Engineer: The target is a YCII-related domain-containing protein from Bacteroidota, and the chain here may be one domain of it. The binder is a nanobody, a single antibody domain that binds mainly through three loops, CDR1 to CDR3. Numbering simply runs along each chain.

Target sequence: MRKLKLIWDFKGPDGKKTAEHHLIHLKEYVERKDFDFIASGVEAVSENHHLAFVAVEEANMIEVRDDLRPHRGQLWTKTD

Starting nanobody: QVQLQESGGGLVQPGGSLRLSCAASGSTSSIDLMGWYRQVPGKERELVATIDIDGGPSFADSARGRFTISRGNAKNTVYLQMNNLKPEDTAVYYCWSGRFRGVLSFTWGQGTQVTVSS

Where does the nanobody sit?

Analyst: On a patch built from one helix (Glu58, Ala59, Met61, Ile62, Arg65), neighbouring strands (Leu4 and His71 to Leu75) and loop residues Met1, Arg2 and Pro70. In the starting pose, the binder's Thr50, Asp52, Gly56 and Ser58 gather around the target's Arg2, while its Trp96, Phe100 and Phe106 cover Met61 and nearby residues. All of this is computational: poses and rankings come from a model's scoring of the interface, and no binding has been measured.

Engineer: Suppose the starting design acquires glutamine in place of Gly102 and valine in place of Leu104, both in CDR3. Which direction would predicted binding move?

Analyst: Upward, most likely, by a plain margin, so this variant becomes the best design so far. Residue 102 only grazes the target's His71 and Arg72 before and after. Val104 keeps Leu104's backbone hydrogen bond to Arg65 and its packing on Pro70 and Arg72, and adds packing on Arg65. The smaller side chain may fit more closely there, but the swaps came together, so neither can claim the gain.

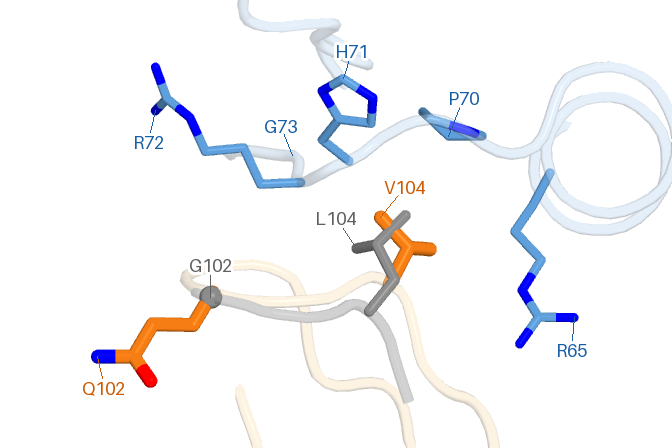
Valine in place of Leu104 and glutamine in place of Gly102, with the old side chains gray, the new ones orange and the target's Arg65, Pro70, His71, Arg72 and Gly73 blue. Throughout, dashed lines are the polar contacts of just the one model drawn; the description keeps to bonds found in a majority of the models.

Engineer: Next, glycine in place of Ser30 in CDR1 and glycine in place of Val103 in CDR3. Will the target be bound less tightly?

Analyst: No, more tightly, the model predicts. The improvement is plain, and both swaps are carried forward. Residue 30 has no steady contact with the target either way. Val103 only brushes His71 and Arg72, whereas Gly103 forms a backbone-to-backbone hydrogen bond with His71. Having no side chain may let the loop come close enough for that, though the pair was not tested apart.

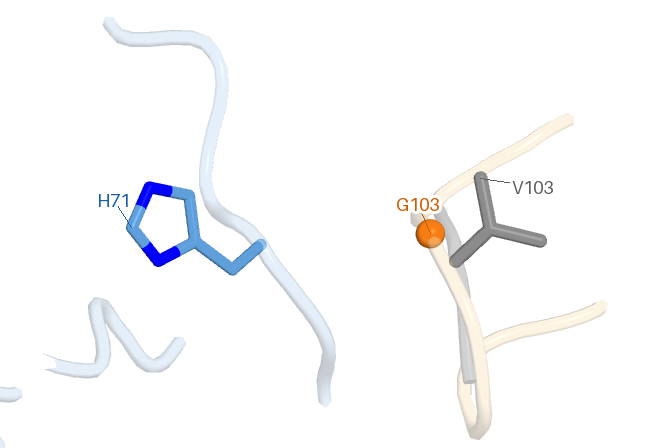
Glycine in place of Val103, beside the target's His71.

Engineer: Predict the direction in which leucine in place of Pro57 and leucine in place of Ser58, both in CDR2, shift affinity.

Analyst: Downward; predicted affinity drops by a large margin, and the best design so far stays as it was. Ser58 hydrogen-bonds to the backbone of the target's Arg2 and to Glu58. Leu58 still packs on both but cannot make those bonds, and Thr50's backbone bond to Arg2 disappears too. Residue 57 grazes Arg2 in both versions. A greasy side chain between two charged residues is a likely part of the problem.

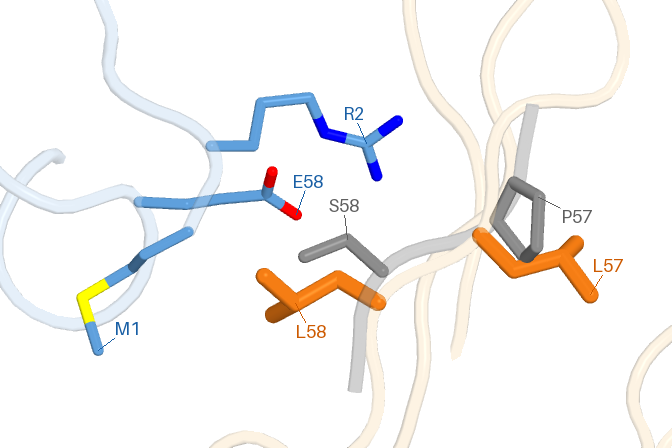
Leucine in place of Ser58 and of Pro57, near the target's Met1, Arg2 and Glu58.

Engineer: Does isoleucine in place of Leu33 in CDR1, with methionine in place of Phe106 in CDR3, confer improved recognition?

Analyst: No, recognition is predicted to worsen greatly, and the pair is dropped. Leu33 packs on the target's Arg2 and Leu75, and Phe106 on Ile62 and Arg65. The model cannot place either replacement with confidence, so their new contacts can't be read. Methionine is greasy but lacks a flat aromatic ring, which may matter at 106; the pairing leaves that open.

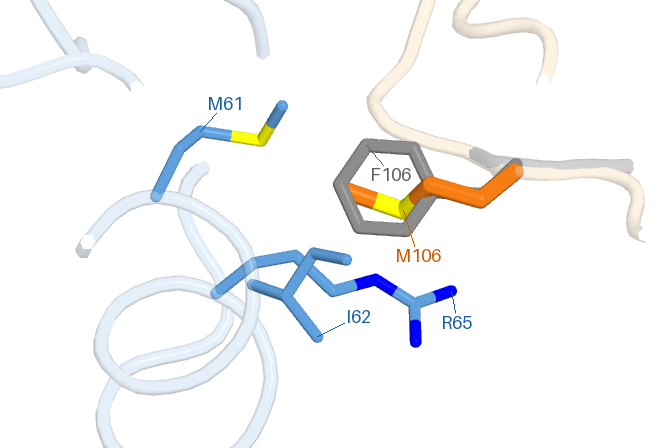
Methionine in place of Phe106, near the target's Met61, Ile62 and Arg65.

Engineer: Is the binder improved by isoleucine in place of Leu33 together with isoleucine in place of Ser58?

Analyst: It appears not; predicted binding is plainly worse, and the best design so far is kept. Ile33 only skims Arg2 and Glu58 where Leu33 packed on Arg2 and Leu75. Ile58 packs on Arg2 and Glu58 but gives up Ser58's hydrogen bonds to them. The backbone bonds from Thr50 to Arg2 and from Gly103 to His71 also go. Lost polar contacts probably contribute, though blame can't be divided between the swaps.

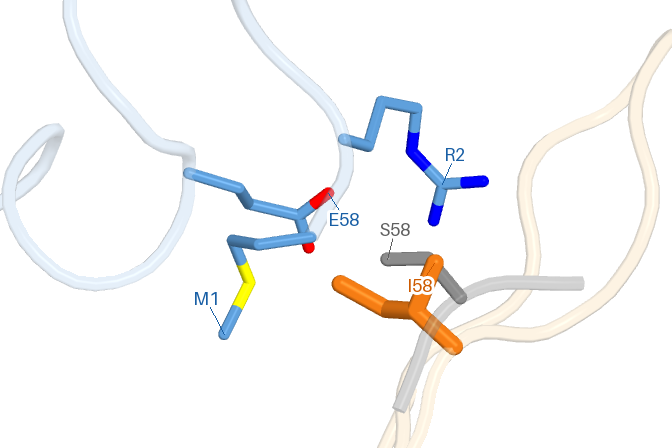
Isoleucine in place of Ser58, near the target's Met1, Arg2 and Glu58.

Engineer: If the best design so far acquires threonine in place of Ile53 in CDR2 and alanine in place of Gly98 in CDR3, which direction would predicted binding move?

Analyst: Upward, most likely, and plainly, so both swaps are carried forward. Neither position has a steady target contact before or after. Nearby, Trp96 gains packing on Ile62 and Phe100 on Gln74, while Phe100 loses Met61 and Leu33 loses Leu75. That exchange doesn't clearly account for the gain.

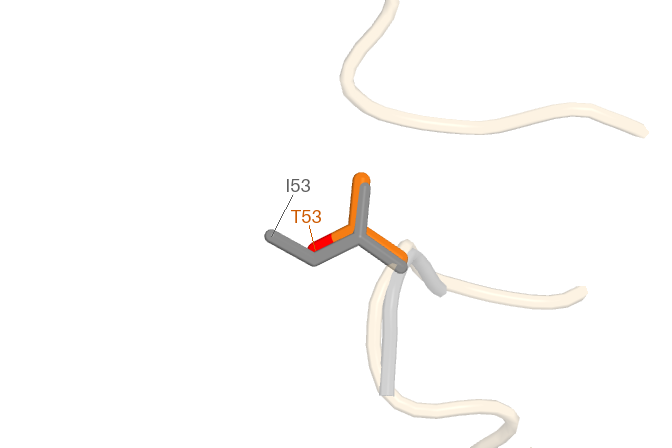
Threonine in place of Ile53, with no target residue close enough to be drawn.

Engineer: Will the target be bound less tightly after proline in place of Ser105 and serine in place of Phe106, side by side in CDR3?

Analyst: Yes, much less tightly, by the model's estimate, so neither is kept. Phe106 packs on Met61, Ile62 and Arg65, while Ser105 just touches Arg65. Neither new residue is placed reliably. Serine is too small and polar to replace the ring's greasy surface, and proline may stiffen the loop; either could be responsible.

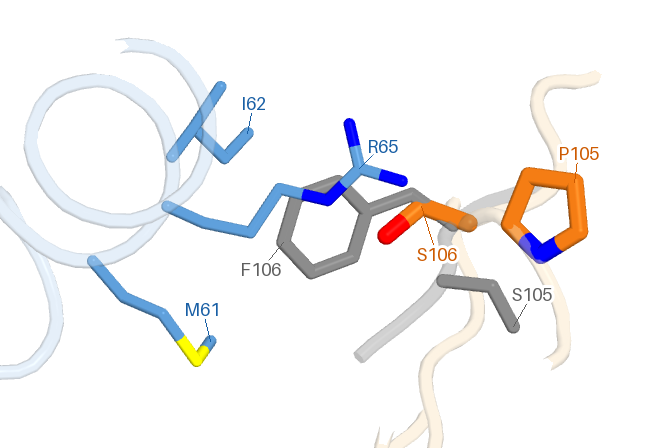
Serine in place of Phe106 and proline in place of Ser105, laid onto the earlier design's pose near the target's Met61, Ile62 and Arg65.

Engineer: Predict the direction in which glutamine in place of Phe100 and threonine in place of Val104 shift affinity.

Analyst: Downward; predicted affinity falls steeply, and the best design so far stands. Phe100 packs on Leu4, Gly73 and Gln74 and shares a backbone-to-backbone hydrogen bond with Gly73. Val104 packs on Arg65 and Arg72 and bonds to Arg65 through its backbone. The replacements have no dependable position in the model. Both are more polar than what they replace, which probably costs greasy packing, but their shares can't be separated.

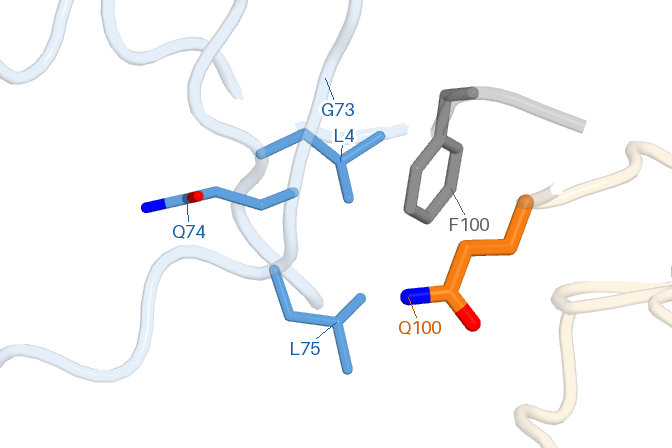
Glutamine in place of Phe100, laid onto the earlier design's pose near the target's Leu4, Gly73, Gln74 and Leu75.

Engineer: Does glutamate in place of Arg99, combined with serine in place of Phe106, confer improved recognition?

Analyst: No, recognition is predicted to worsen by a wide margin, so the pair is set aside. Arg99, in CDR3, has no steady target contact, whereas Phe106 covers Met61, Ile62 and Arg65. The model is unsure where either new side chain goes. Losing the ring is a plausible cause, but reversing the charge at 99 could also matter.

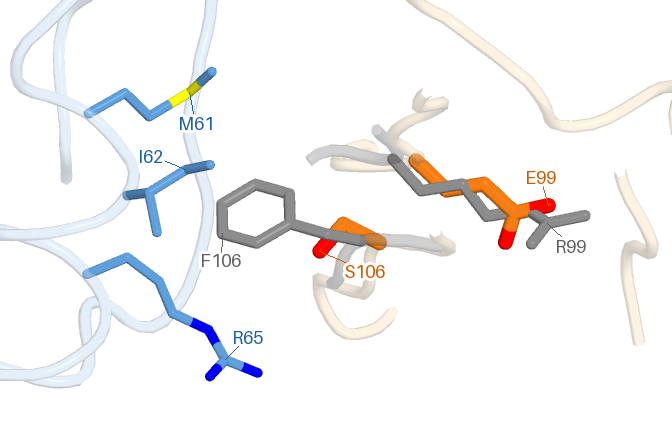
Serine in place of Phe106 and glutamate in place of Arg99, laid onto the earlier design's pose near the target's Met61, Ile62 and Arg65.

Engineer: Is the binder improved by aspartate in place of Gly56 in CDR2 and proline in place of Ser105 in CDR3?

Analyst: It appears not; predicted binding is far worse, and the design is unchanged. Gly56 offers a backbone hydrogen bond to the target's Arg2, and Ser105 lightly touches Arg65. Neither replacement settles into a trustworthy pose. Aspartate's charge is opposite to Arg2's, so charge alone doesn't explain the drop; adding a side chain where glycine had none may disturb the loop.

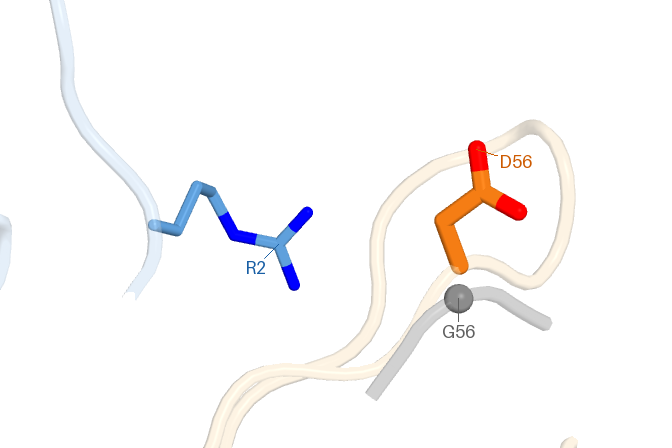
Aspartate in place of Gly56, near the target's Arg2.

Engineer: Suppose the best design so far acquires glutamate in place of Arg99 and proline in place of Ser105. Which direction would predicted binding move?

Analyst: Downward, most likely, and by a large margin, so nothing is carried forward. Here the contacts explain little. Residue 99 has no steady target contact in either version, residue 105 grazes Arg65 in both, and Asp52 even gains packing on Arg2. Proline's rigidity may strain the loop, but that is only a guess.

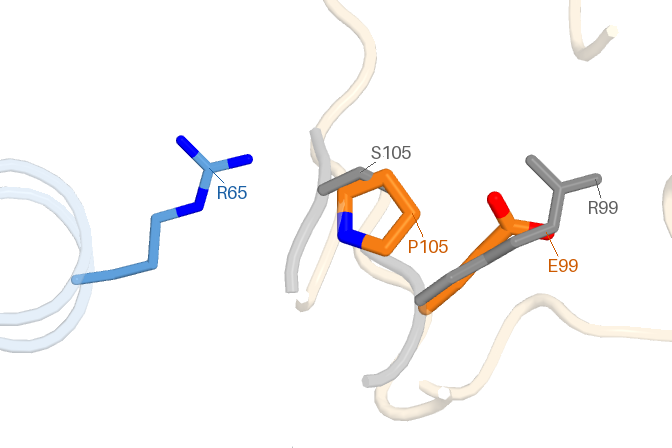
Proline in place of Ser105 and glutamate in place of Arg99, near the target's Arg65.

Engineer: Will the target be bound less tightly after phenylalanine in place of Leu33 and glutamate in place of Pro57?

Analyst: Yes, plainly less tightly, the model predicts, and the best design so far remains. Phe33 keeps Leu33's packing on Arg2 and Leu4 and adds Glu58 and Leu75, while residue 57 still only brushes Arg2. Meanwhile Thr50 loses its backbone bond to Arg2 and Leu47 its packing on Met1. The bulkier ring may push neighbours aside, though the second swap clouds that reading.

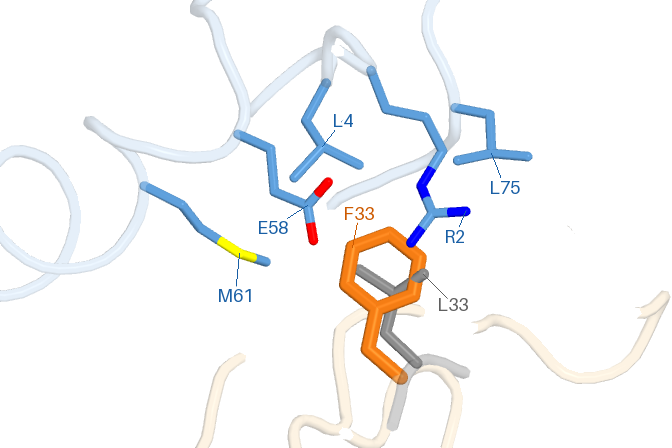
Phenylalanine in place of Leu33, near the target's Arg2, Leu4, Glu58, Met61 and Leu75.

Engineer: Predict the direction in which isoleucine in place of Phe59 in CDR2 and aspartate in place of Arg101 in CDR3 shift affinity.

Analyst: Neither direction; predicted affinity is about unchanged, and the swaps are not adopted. Residue 59 skims Met1 before and after. Arg101 grazes Arg72 and Gly73, and Asp101 loses even that. With so little contact at stake, a flat result is unsurprising.

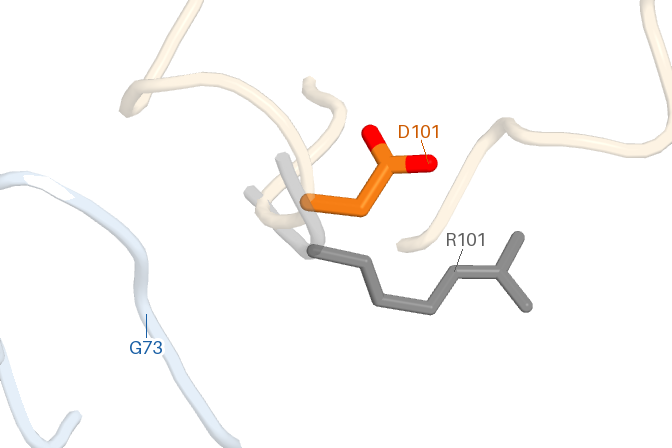
Aspartate in place of Arg101, near the target's Gly73.

Engineer: Does aspartate in place of Gly56, with arginine in place of Val104, confer improved recognition?

Analyst: No, recognition is predicted to worsen severely, and the pair is rejected. Gly56's backbone bond to Arg2 and Val104's packing on Arg65 and Arg72 are both at risk, and the model has no firm position for either new side chain. Arginine would bring positive charge towards two target arginines, a likely source of repulsion, but the swap at 56 may hurt as well.

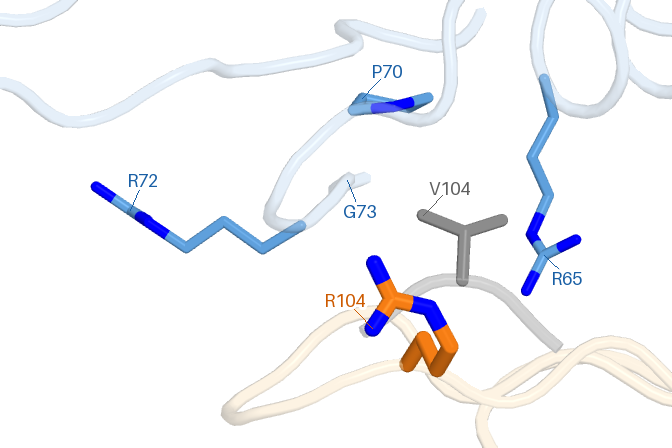
Arginine in place of Val104, near the target's Arg65, Pro70, Arg72 and Gly73.

Engineer: Is the binder improved by histidine in place of Gly103 and tryptophan in place of Val104?

Analyst: It appears not; predicted binding barely changes, so the best design so far stays. His103 loses Gly103's backbone bond to His71 and only touches His71 and Arg72. Trp104 spreads over Leu6, Met61, Arg65, Pro70, Arg72 and Gly73 and hydrogen-bonds to Arg72's backbone, but the backbone bond to Arg65 goes. Gains and losses may roughly cancel.

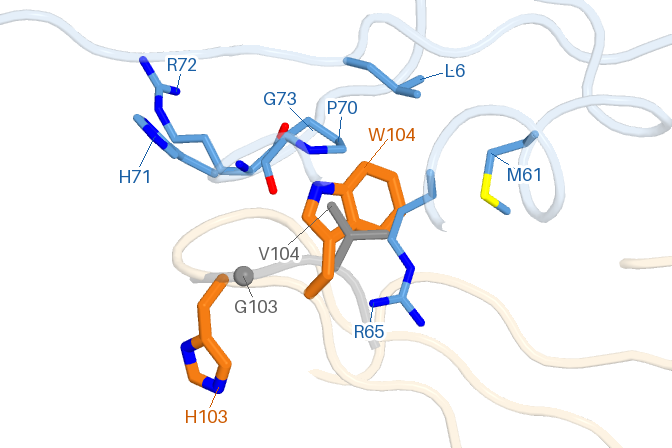
Tryptophan in place of Val104 and histidine in place of Gly103, near the target's Leu6, Met61, Arg65, Pro70, His71, Arg72 and Gly73.

Engineer: If the best design so far acquires phenylalanine in place of Val104 and tyrosine in place of Phe106, which direction would predicted binding move?

Analyst: Probably nowhere; it stays about flat, and the swaps are not adopted. Phe104 keeps the backbone bond to Arg65 and packs on Leu6 and Arg65, but no longer on Arg72. Tyr106 still packs on Ile62 and Arg65, trading Met61 for packing and a hydrogen bond with Asp66. Both new residues keep a greasy surface, which may be why little changes.

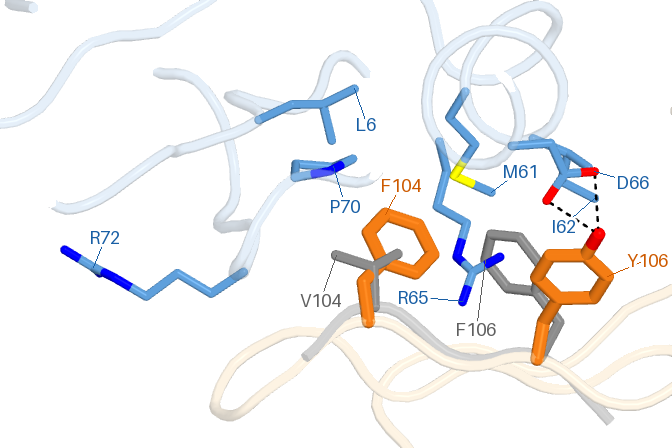
Phenylalanine in place of Val104 and tyrosine in place of Phe106, near the target's Leu6, Met61, Ile62, Arg65, Asp66, Pro70 and Arg72.

Engineer: Which design ends up best overall?

Analyst: The one carrying Gly30, Thr53, Ala98, Gln102, Gly103 and Val104. It is predicted to bind far better than the start, with a confidently modelled interface.

Final sequence: QVQLQESGGGLVQPGGSLRLSCAASGSTSGIDLMGWYRQVPGKERELVATIDTDGGPSFADSARGRFTISRGNAKNTVYLQMNNLKPEDTAVYYCWSARFRQGVSFTWGQGTQVTVSS

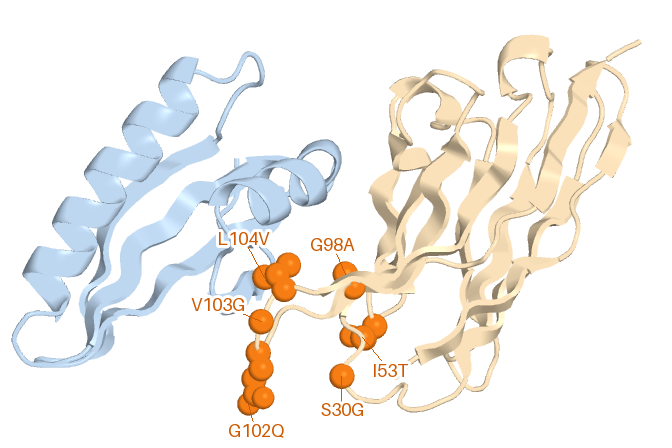
The whole final complex, with the target pale blue, the binder pale orange and the side chains that differ from the start shown as orange spheres.

Engineer: So what does this target want from a binder?

Analyst: The predictions favor two kinds of contact. Around the target's Arg2 and Glu58, they favor small polar residues: Ser58 and Thr50 hydrogen-bond to both, Asp52 forms a salt bridge with Arg2, and Gly56 adds a backbone bond. Greasy replacements at 58 lose in both pairs tried, as does aspartate at 56.

Over Met61, Ile62 and Arg65, they favor an aromatic ring at 106. Tyrosine holds level there, while methionine and serine appear only in losing pairs. Phe100 and Trp96 extend that greasy cover. Position 104 accepts valine, phenylalanine or tryptophan, but threonine and arginine come with large predicted losses.

Leu33 is best left alone, since isoleucine and phenylalanine both feature in weaker variants. Gly103 offers a useful bond to His71, though losing it alongside Trp104 costs little. Avoid proline at 105, which is in three poor pairs. Every variant changed two positions, so these lessons are strongest where different pairs agree, and all of them await measurement.